# Fitting a nanobody to the helical face of CutA

A glutamine near the end of a helix stands out at this site on CutA, a divalent-cation tolerance protein from Acidobacteriota, because both CDR1 and CDR3 of the starting nanobody converge on it. Nothing here has been measured: the structures are computed, and every statement about binding is inferred from them.

Target sequence: MTDAIMVITTVGSEQQAITIAEELIQQELVACVNILPTMRSIYRFKGKVFDDEENMLILKTTRDLFTDVSAVISQLHTYEVPEIVAFSVEHCKDEFLDWIRQNVRKTGR

Starting nanobody: QVQLQESGGGLVQAGGSLRLSCAASGSGVSLNLVTWYRQAPGKQREWVATMLLDTPPSYASSVEGRFTLSRDNAKNTVYLQMNSLKPEDTAVYYCNLLFDGQKYWGQGTQVTVSS

In silico complex, binder last:
Amino acid sequence: MTDAIMVITTVGSEQQAITIAEELIQQELVACVNILPTMRSIYRFKGKVFDDEENMLILKTTRDLFTDVSAVISQLHTYEVPEIVAFSVEHCKDEFLDWIRQNVRKTGR
Amino acid sequence: QVQLQESGGGLVQAGGSLRLSCAASGSGVSLNLVTWYRQAPGKQREWVATMLLDTPPSYASSVEGRFTLSRDNAKNTVYLQMNSLKPEDTAVYYCNLLFDGQKYWGQGTQVTVSS
């Protein structure tokens, strides 16, 4: 189990995705943000079914930064209950793992 | 409309100190997440320090131990105390506020550290 994590979050527009991605990079909280093309989301909320266009962001960072990443997303997110989910990276090629670590804050926390 | 006003920049000799201020104004504004960035000529903008609400600030390694971020909620103002300044700290310093789903930027304040 590495200290790397992949975090996903879903937003209501490409412009919001870009705003969040740029802020996370500028604060050195993530090494990379992938912004996926506009997708169709079908979901239940408060007893109703919705069919919306959304964008997914995939973030690559380290586990000690999740709280700070989550805070930035939450301040910029317009959703009442934003999707912010982390997945642990079990295996990662050494060079890519080093690249992630070198391109984010070092907190020691 | 939310507005940010930076102040406190100037010319200082190496080893000196400056205190930057970032005052936020506008209906209902609060200092939810305040970040200082800096940009030297010909370089990309660089993260300096961040404060989330009243929690302890985070600092870039290049400034940790020398810079201190604090706030005065009554004045809606964040301060960046910069001690032991070095020529490499020379840059335009920008205040950034994340509030109510939006990013707000100040105009920047010039800090010049002479050797």
């Amino acid at each position: 189990m590495t200290d790397a994590i992949m975090v996903i979050t879903t937003v209501g527009s490409e412009q919001q995705a870009i705003t969040i991605a740029e802020e996370l990079i500028q604060q050195e909280l993530v090494a990379c943000v992938n912004i996926l093309p506009t997708m169709r989301s079908i979901y239940r909320f408060k007893g109703k079914v919705f069919d919306d266009e959304e964008n997914m962001l995939i973030l690559k960072t380290t586990r000690d930064l999740f709280t700070d990443v989550s805070a930035v997303i939450s301040q910029l997110h317009t959703y009442e209950v934003p999707e912010i989910v982390a997945f642990s990276v079990e295996h990662c090629k050494d060079e890519f793992l080093d690249w992630i670590r070198q391109n984010v804050r070092k907190t020691g926390r | 409309q939310v507005q940010l006003q930076e102040s406190g920049g100037g010319l200082v000799q190496a080893g000196g100190s400056l205190r930057l201020s970032c005052a936020a104004s506008g209906s209902g504004v609060s200092l939810n997440l305040v970040t200082w960035y800096r940009q030297a000529p010909g370089k990309q903008r660089e993260w300096v320090a961040t404060m989330l609400l009243d929690t302890p600030p985070s600092y870039a390694s290049s400034v940790e131990g020398r810079f201190t971020l604090s706030r005065d909620n009554a004045k809606n103002t964040v301060y960046l105390q910069m001690n032991s300044l070095k020529p490499e700290d020379t840059a335009v310093y920008y205040c950034n506020l994340l509030f109510d789903g939006q990013k707000y930027w100040g105009q920047g304040t010039q800090v010049t550290v002479s050797s």

Numbering runs sequentially along each chain, not by an antibody scheme, and residues belong to the binder unless marked as the target's.

That glutamine is target Q75. N32 hydrogen-bonds to it, G101 pairs with its backbone, and L33 and L98 rest against it. On another helix, target E23 meets Y37 and K103, while target Q27 meets T35, Y37 and W47. Each step mutates the best design so far, called the parent.

## CDR2 and the edge of the site

Step 1 is P56S+F99Q, which, per the model, probably boosts affinity. Neither old residue has a steady contact, whereas S56 grazes target R109 and Q99 grazes target Q75. T50 gains hydrogen bonds to target Q27 and R105, S58 also bonds to that arginine, and N32 releases target Q75. This suggests a resettled interface, though neither mutation can be credited alone. The double mutant becomes the parent.

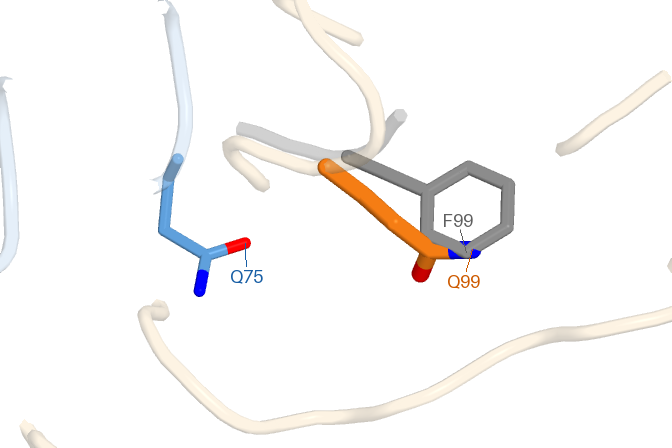
F99Q beside target Q75, with the old side chain gray, the new one orange and the target blue. The close-ups each come from a single predicted structure, whose polar contacts are dashed; the text goes by what most predictions agree on, which may be fewer bonds.

Where S56D is made, in step 2, predicted affinity is about the same. The aspartate loses serine's faint contact with target R109 instead of forming a salt bridge, and T50 loses its bond to target Q27. The parent keeps serine.

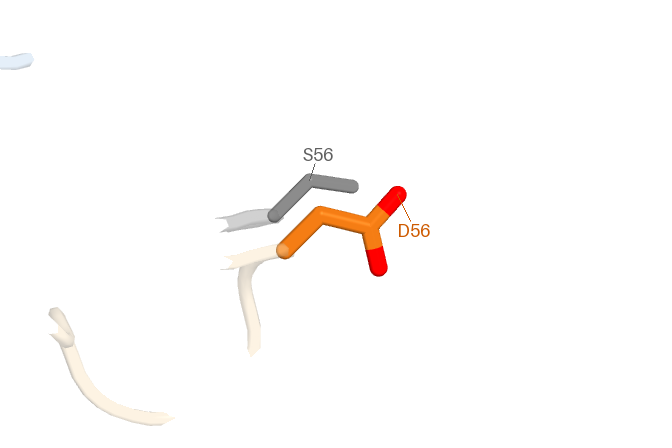
S56D, with no target residue near enough to draw.

With T55L in place, in step 3, the nanobody is expected to bind far worse. Threonine only brushes target R109, yet the leucine variant cannot be placed reliably. So light a contact does not explain the drop, and the parent stands.

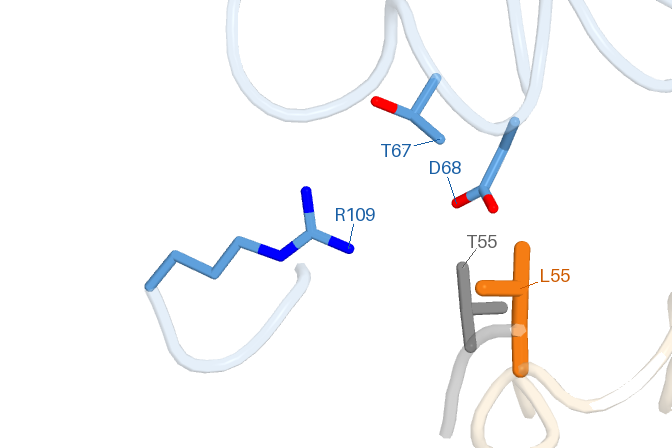
T55L with target T67, D68 and R109.

## CDR3 along the helices

Step 4, D100L, probably lowers affinity, according to the model. Aspartate skims target Q75, while leucine makes a main-chain hydrogen bond with it. However, L98 comes away from target V72, and that hydrophobic packing may be worth more than the new bond. D100 stays.

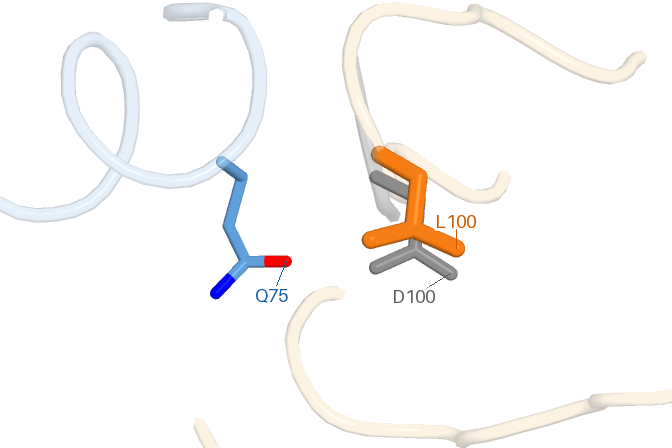
D100L beside target Q75.

With K103V, in step 5, predicted affinity climbs. Lysine forms a salt bridge with target E23, bonds to the backbone of target T19, and lies against both and target L76. Valine keeps only the leucine contact. Meanwhile N96 gains a hydrogen bond to target E23, T35 packs against target Q27, and S58 loses its bond to target R105. An exposed salt bridge may be cheap to give up when the glutamate finds another partner. This is the new parent.

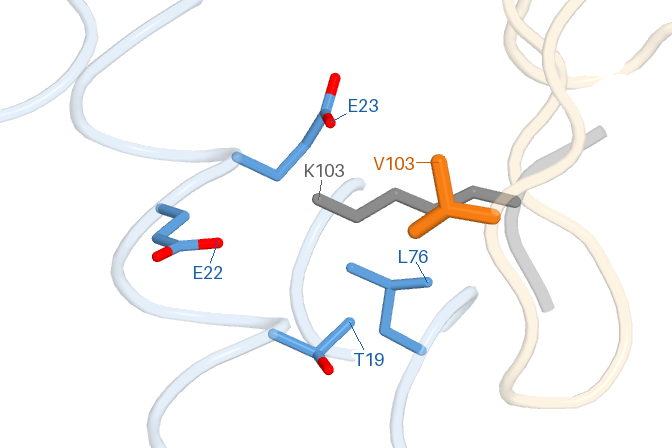
K103V with target T19, E22, E23 and L76.

Carrying N96Y, in step 6, the binder is predicted to bind far worse. Asparagine hydrogen-bonds to target E23, whereas the tyrosine variant has no dependable binding geometry. The ring is probably too bulky for that role, and N96 is retained.

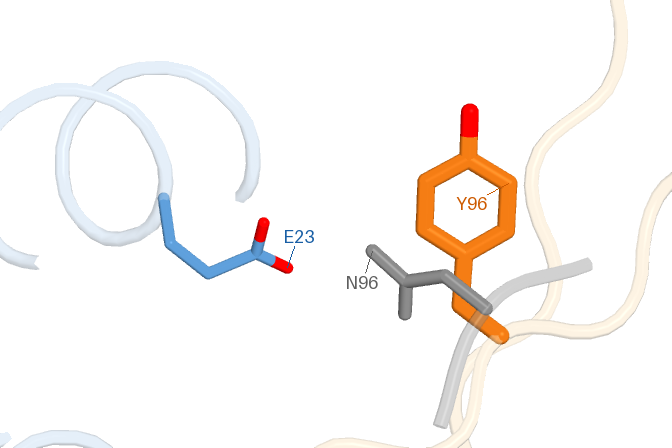
N96Y beside target E23.

Per the model, T50S+V103G in step 7 probably cuts affinity sharply. In the parent, T50 bonds to target R105 and V103 covers target L76, but the variant's placement is uncertain. Both mutations strip away a β-branched side chain, and either could be responsible. Neither is kept.

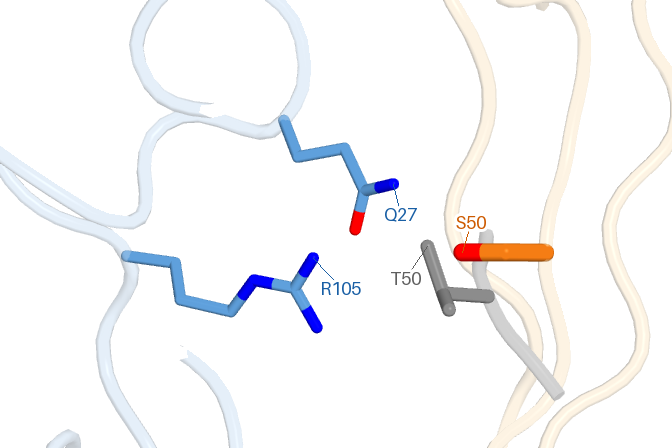
T50S with target Q27 and R105.

Where D100P is made, in step 8, predicted affinity falls steeply. In this parent D100 shares a backbone hydrogen bond with target Q75, which proline merely grazes. Its rigid ring and missing amide hydrogen plausibly spoil the pairing. N32 returns to target Q75 and Y37 packs against target Q27, but the mutation is dropped.

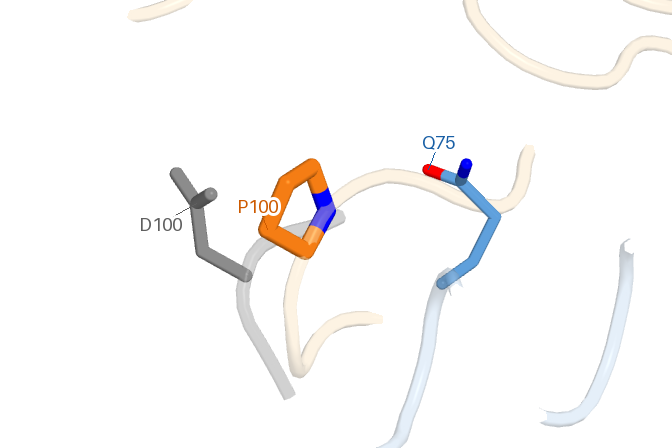
D100P beside target Q75.

With L98Y in place, in step 9, binding is expected to be far weaker. Leucine nestles among target E23, V72, Q75 and L76, and the tyrosine variant finds no convincing fit. The space between the helices seems too tight for a large ring with a polar tip. L98 stays.

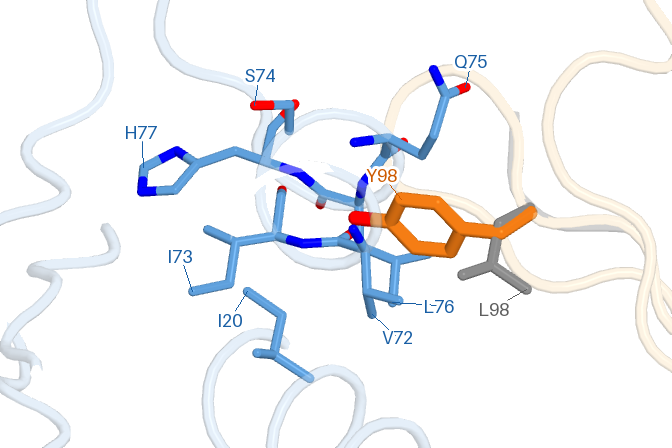
L98Y laid onto the parent's pose, with target residues including I20, V72, Q75 and L76.

Step 10, D100K, probably lowers affinity in the model. Lysine keeps aspartate's backbone bond to target Q75, so the contacts offer no explanation, although the charge reversal may matter. The parent is unchanged.

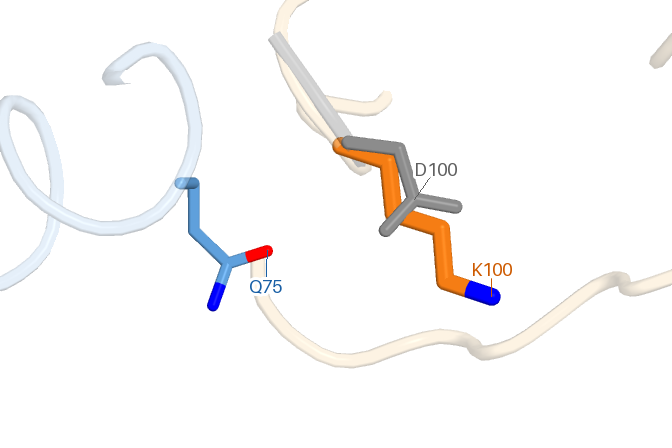
D100K beside target Q75.

With L98I+D100K, in step 11, predicted affinity drops a long way. I98 keeps leucine's contacts with target E23, Q75 and L76 but misses target V72, and K100 loses the backbone bond. Y37 shifts its hydrogen bond from target E23 to target Q27, which T35 and W47 stop packing against, and N32 regains target Q75. Since D100K alone costs less, isoleucine's different branching likely adds to the damage. Both are discarded.

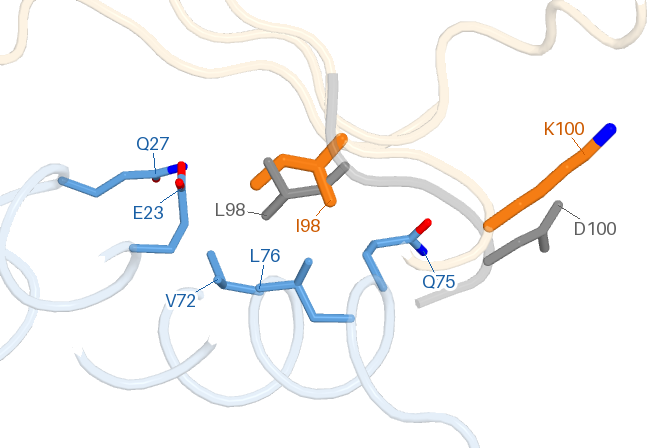
L98I+D100K with target E23, Q27, V72, Q75 and L76.

## CDR1 and CDR2 on the flank

Given L33T, in step 12, the nanobody is predicted to bind far worse. Leucine spans target A71, V72 and Q75, while threonine scarcely reaches the glutamine. L52 gains target D68, but T50 loses its bond to target R105. A short polar side chain appears to cover this nonpolar patch poorly, and L33 remains.

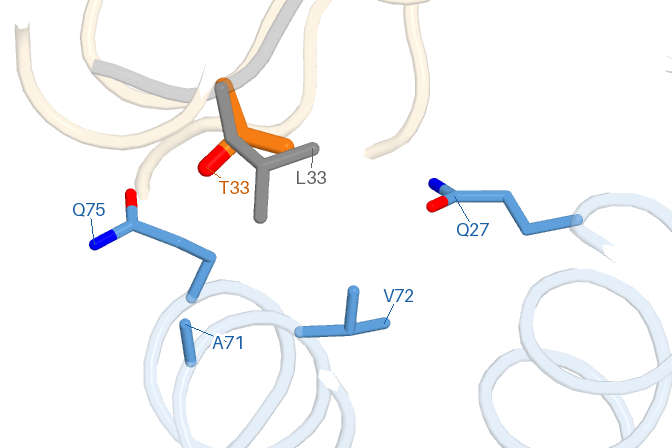
L33T with target Q27, A71, V72 and Q75.

Step 13 is T55L, which on the current parent probably raises affinity, per the model. Leucine packs against target R109 where threonine only brushes it, perhaps using the arginine's aliphatic stem. S56 adds a backbone hydrogen bond to that arginine, and L52 settles against target D68. This becomes the parent. Only K103V distinguishes the background from step 3, so the effect seems to depend on context, though the contacts do not show why.

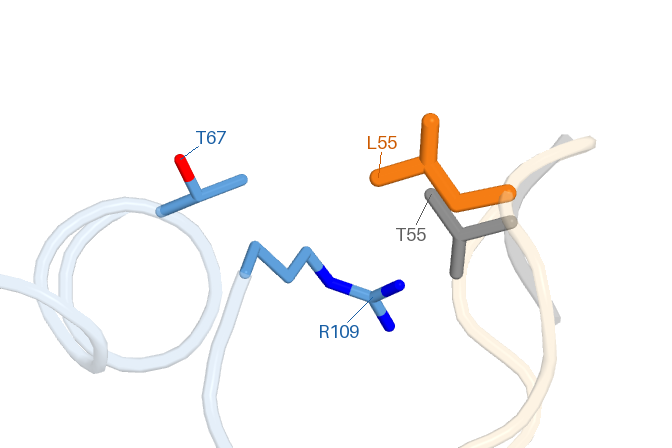
T55L with target T67 and R109.

## Either side of the CDR3 turn

Where Q99F+Q102G is made, in step 14, modelled affinity plunges. Locally little changes: position 99 still skims target Q75, and position 102 still skims target L76 while losing the glutamine. Farther off, T35, L52 and L55 lose their packing against target Q27, D68 and R109, respectively. N32 recovers target Q75 and W47 gains a backbone bond to target E28. The whole binder may have shifted, through either mutation or both, and neither is kept.

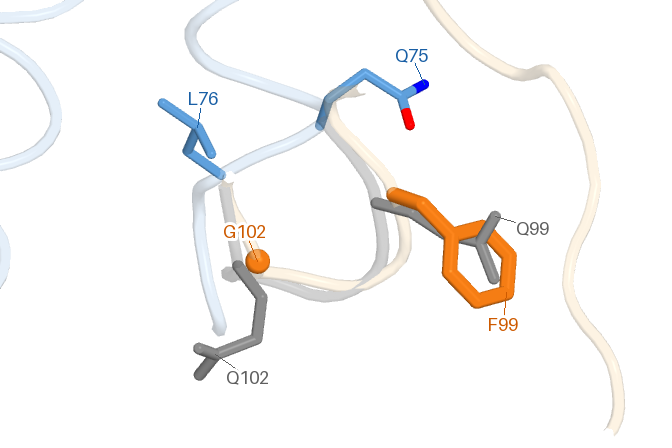
Q99F+Q102G with target Q75 and L76.

With Q99L+V103K in place, in step 15, predicted binding is far poorer. The parent's Q99 lightly touches target Q75 and its V103 sits against target L76, while the variant has no trustworthy placement. The loss agrees with the preference for valine in step 5, but Q99L may contribute. The parent stands.

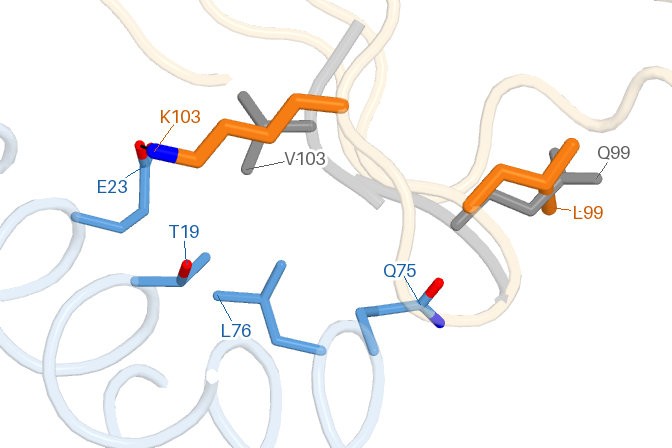
Q99L+V103K with target T19, E23, Q75 and L76.

## CDR2 and the target's tail

The model suggests that S56F+N96S, in step 16, greatly lowers affinity. S56 makes a backbone bond to target R109 and N96 bonds to target E23, whereas the variant cannot be positioned with confidence. Phenylalanine may crowd the tail, or serine may fall short of the glutamate. Neither is carried forward.

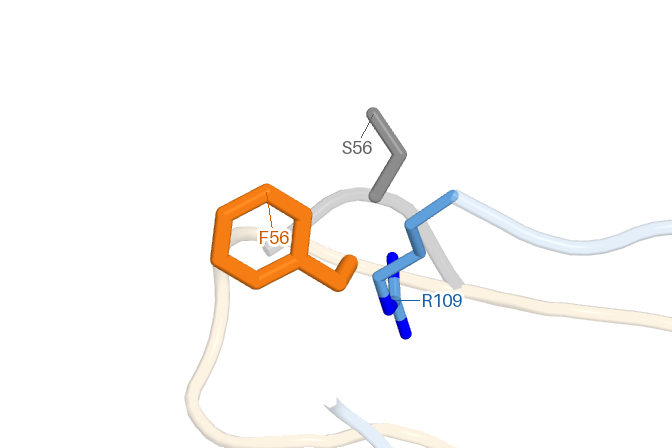
S56F laid onto the parent's pose, beside target R109.

With L55G, in step 17, predicted affinity declines. Leucine's packing against target R109 goes, and glycine makes no lasting contact. S56 loses its backbone bond to that arginine, and L52 leaves target D68 and A71, suggesting a looser CDR2. L55 is retained.

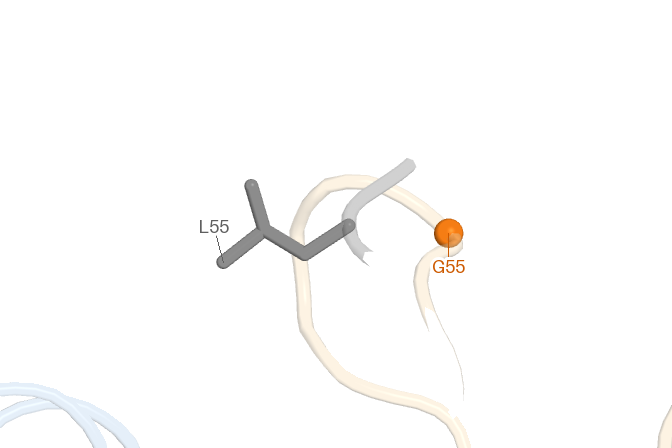
L55G with the parent laid onto the new pose and no target residue near enough to draw.

## The whole interface

The best design is the one from step 13, carrying T55L+P56S+F99Q+K103V. It is predicted to bind far better than the start, with a confidently modelled interface.

Final nanobody: QVQLQESGGGLVQAGGSLRLSCAASGSGVSLNLVTWYRQAPGKQREWVATMLLDLSPSYASSVEGRFTLSRDNAKNTVYLQMNSLKPEDTAVYYCNLLQDGQVYWGQGTQVTVSS

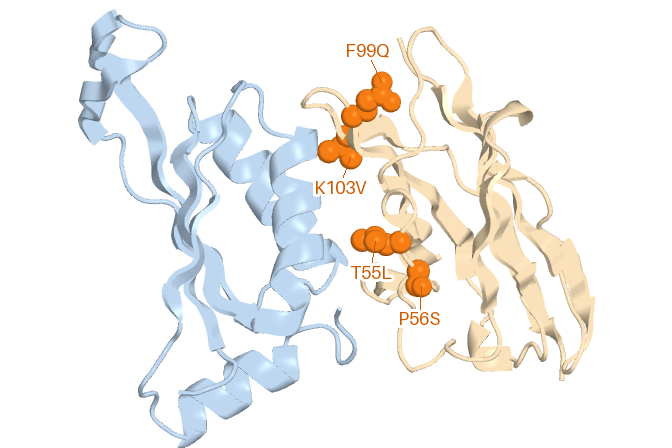
The final complex, with the target pale blue, the binder pale orange and side chains that differ from the start as orange spheres.

The predictions favor an aliphatic center, with L33 over target A71 and V72, L98 between the helices, and a compact V103 against target L76. Around it they favor neutral hydrogen-bonding partners: Y37 and N96 for target E23, T35 for target Q27, and T50 for target R105, with W47 packed alongside. The backbones of D100 and G101 hold target Q75, while N32 contact with that glutamine accompanies weaker predicted binding. S56 and Q99 are favored as a pair, and L55 against target R109 is favored only in the background containing V103.

The predictions argue against tyrosine at 96 or 98, threonine at 33, glycine at 55, and leucine, lysine or proline at 100. They also disfavor each variant in which L33 or L98 loses its packing against target V72.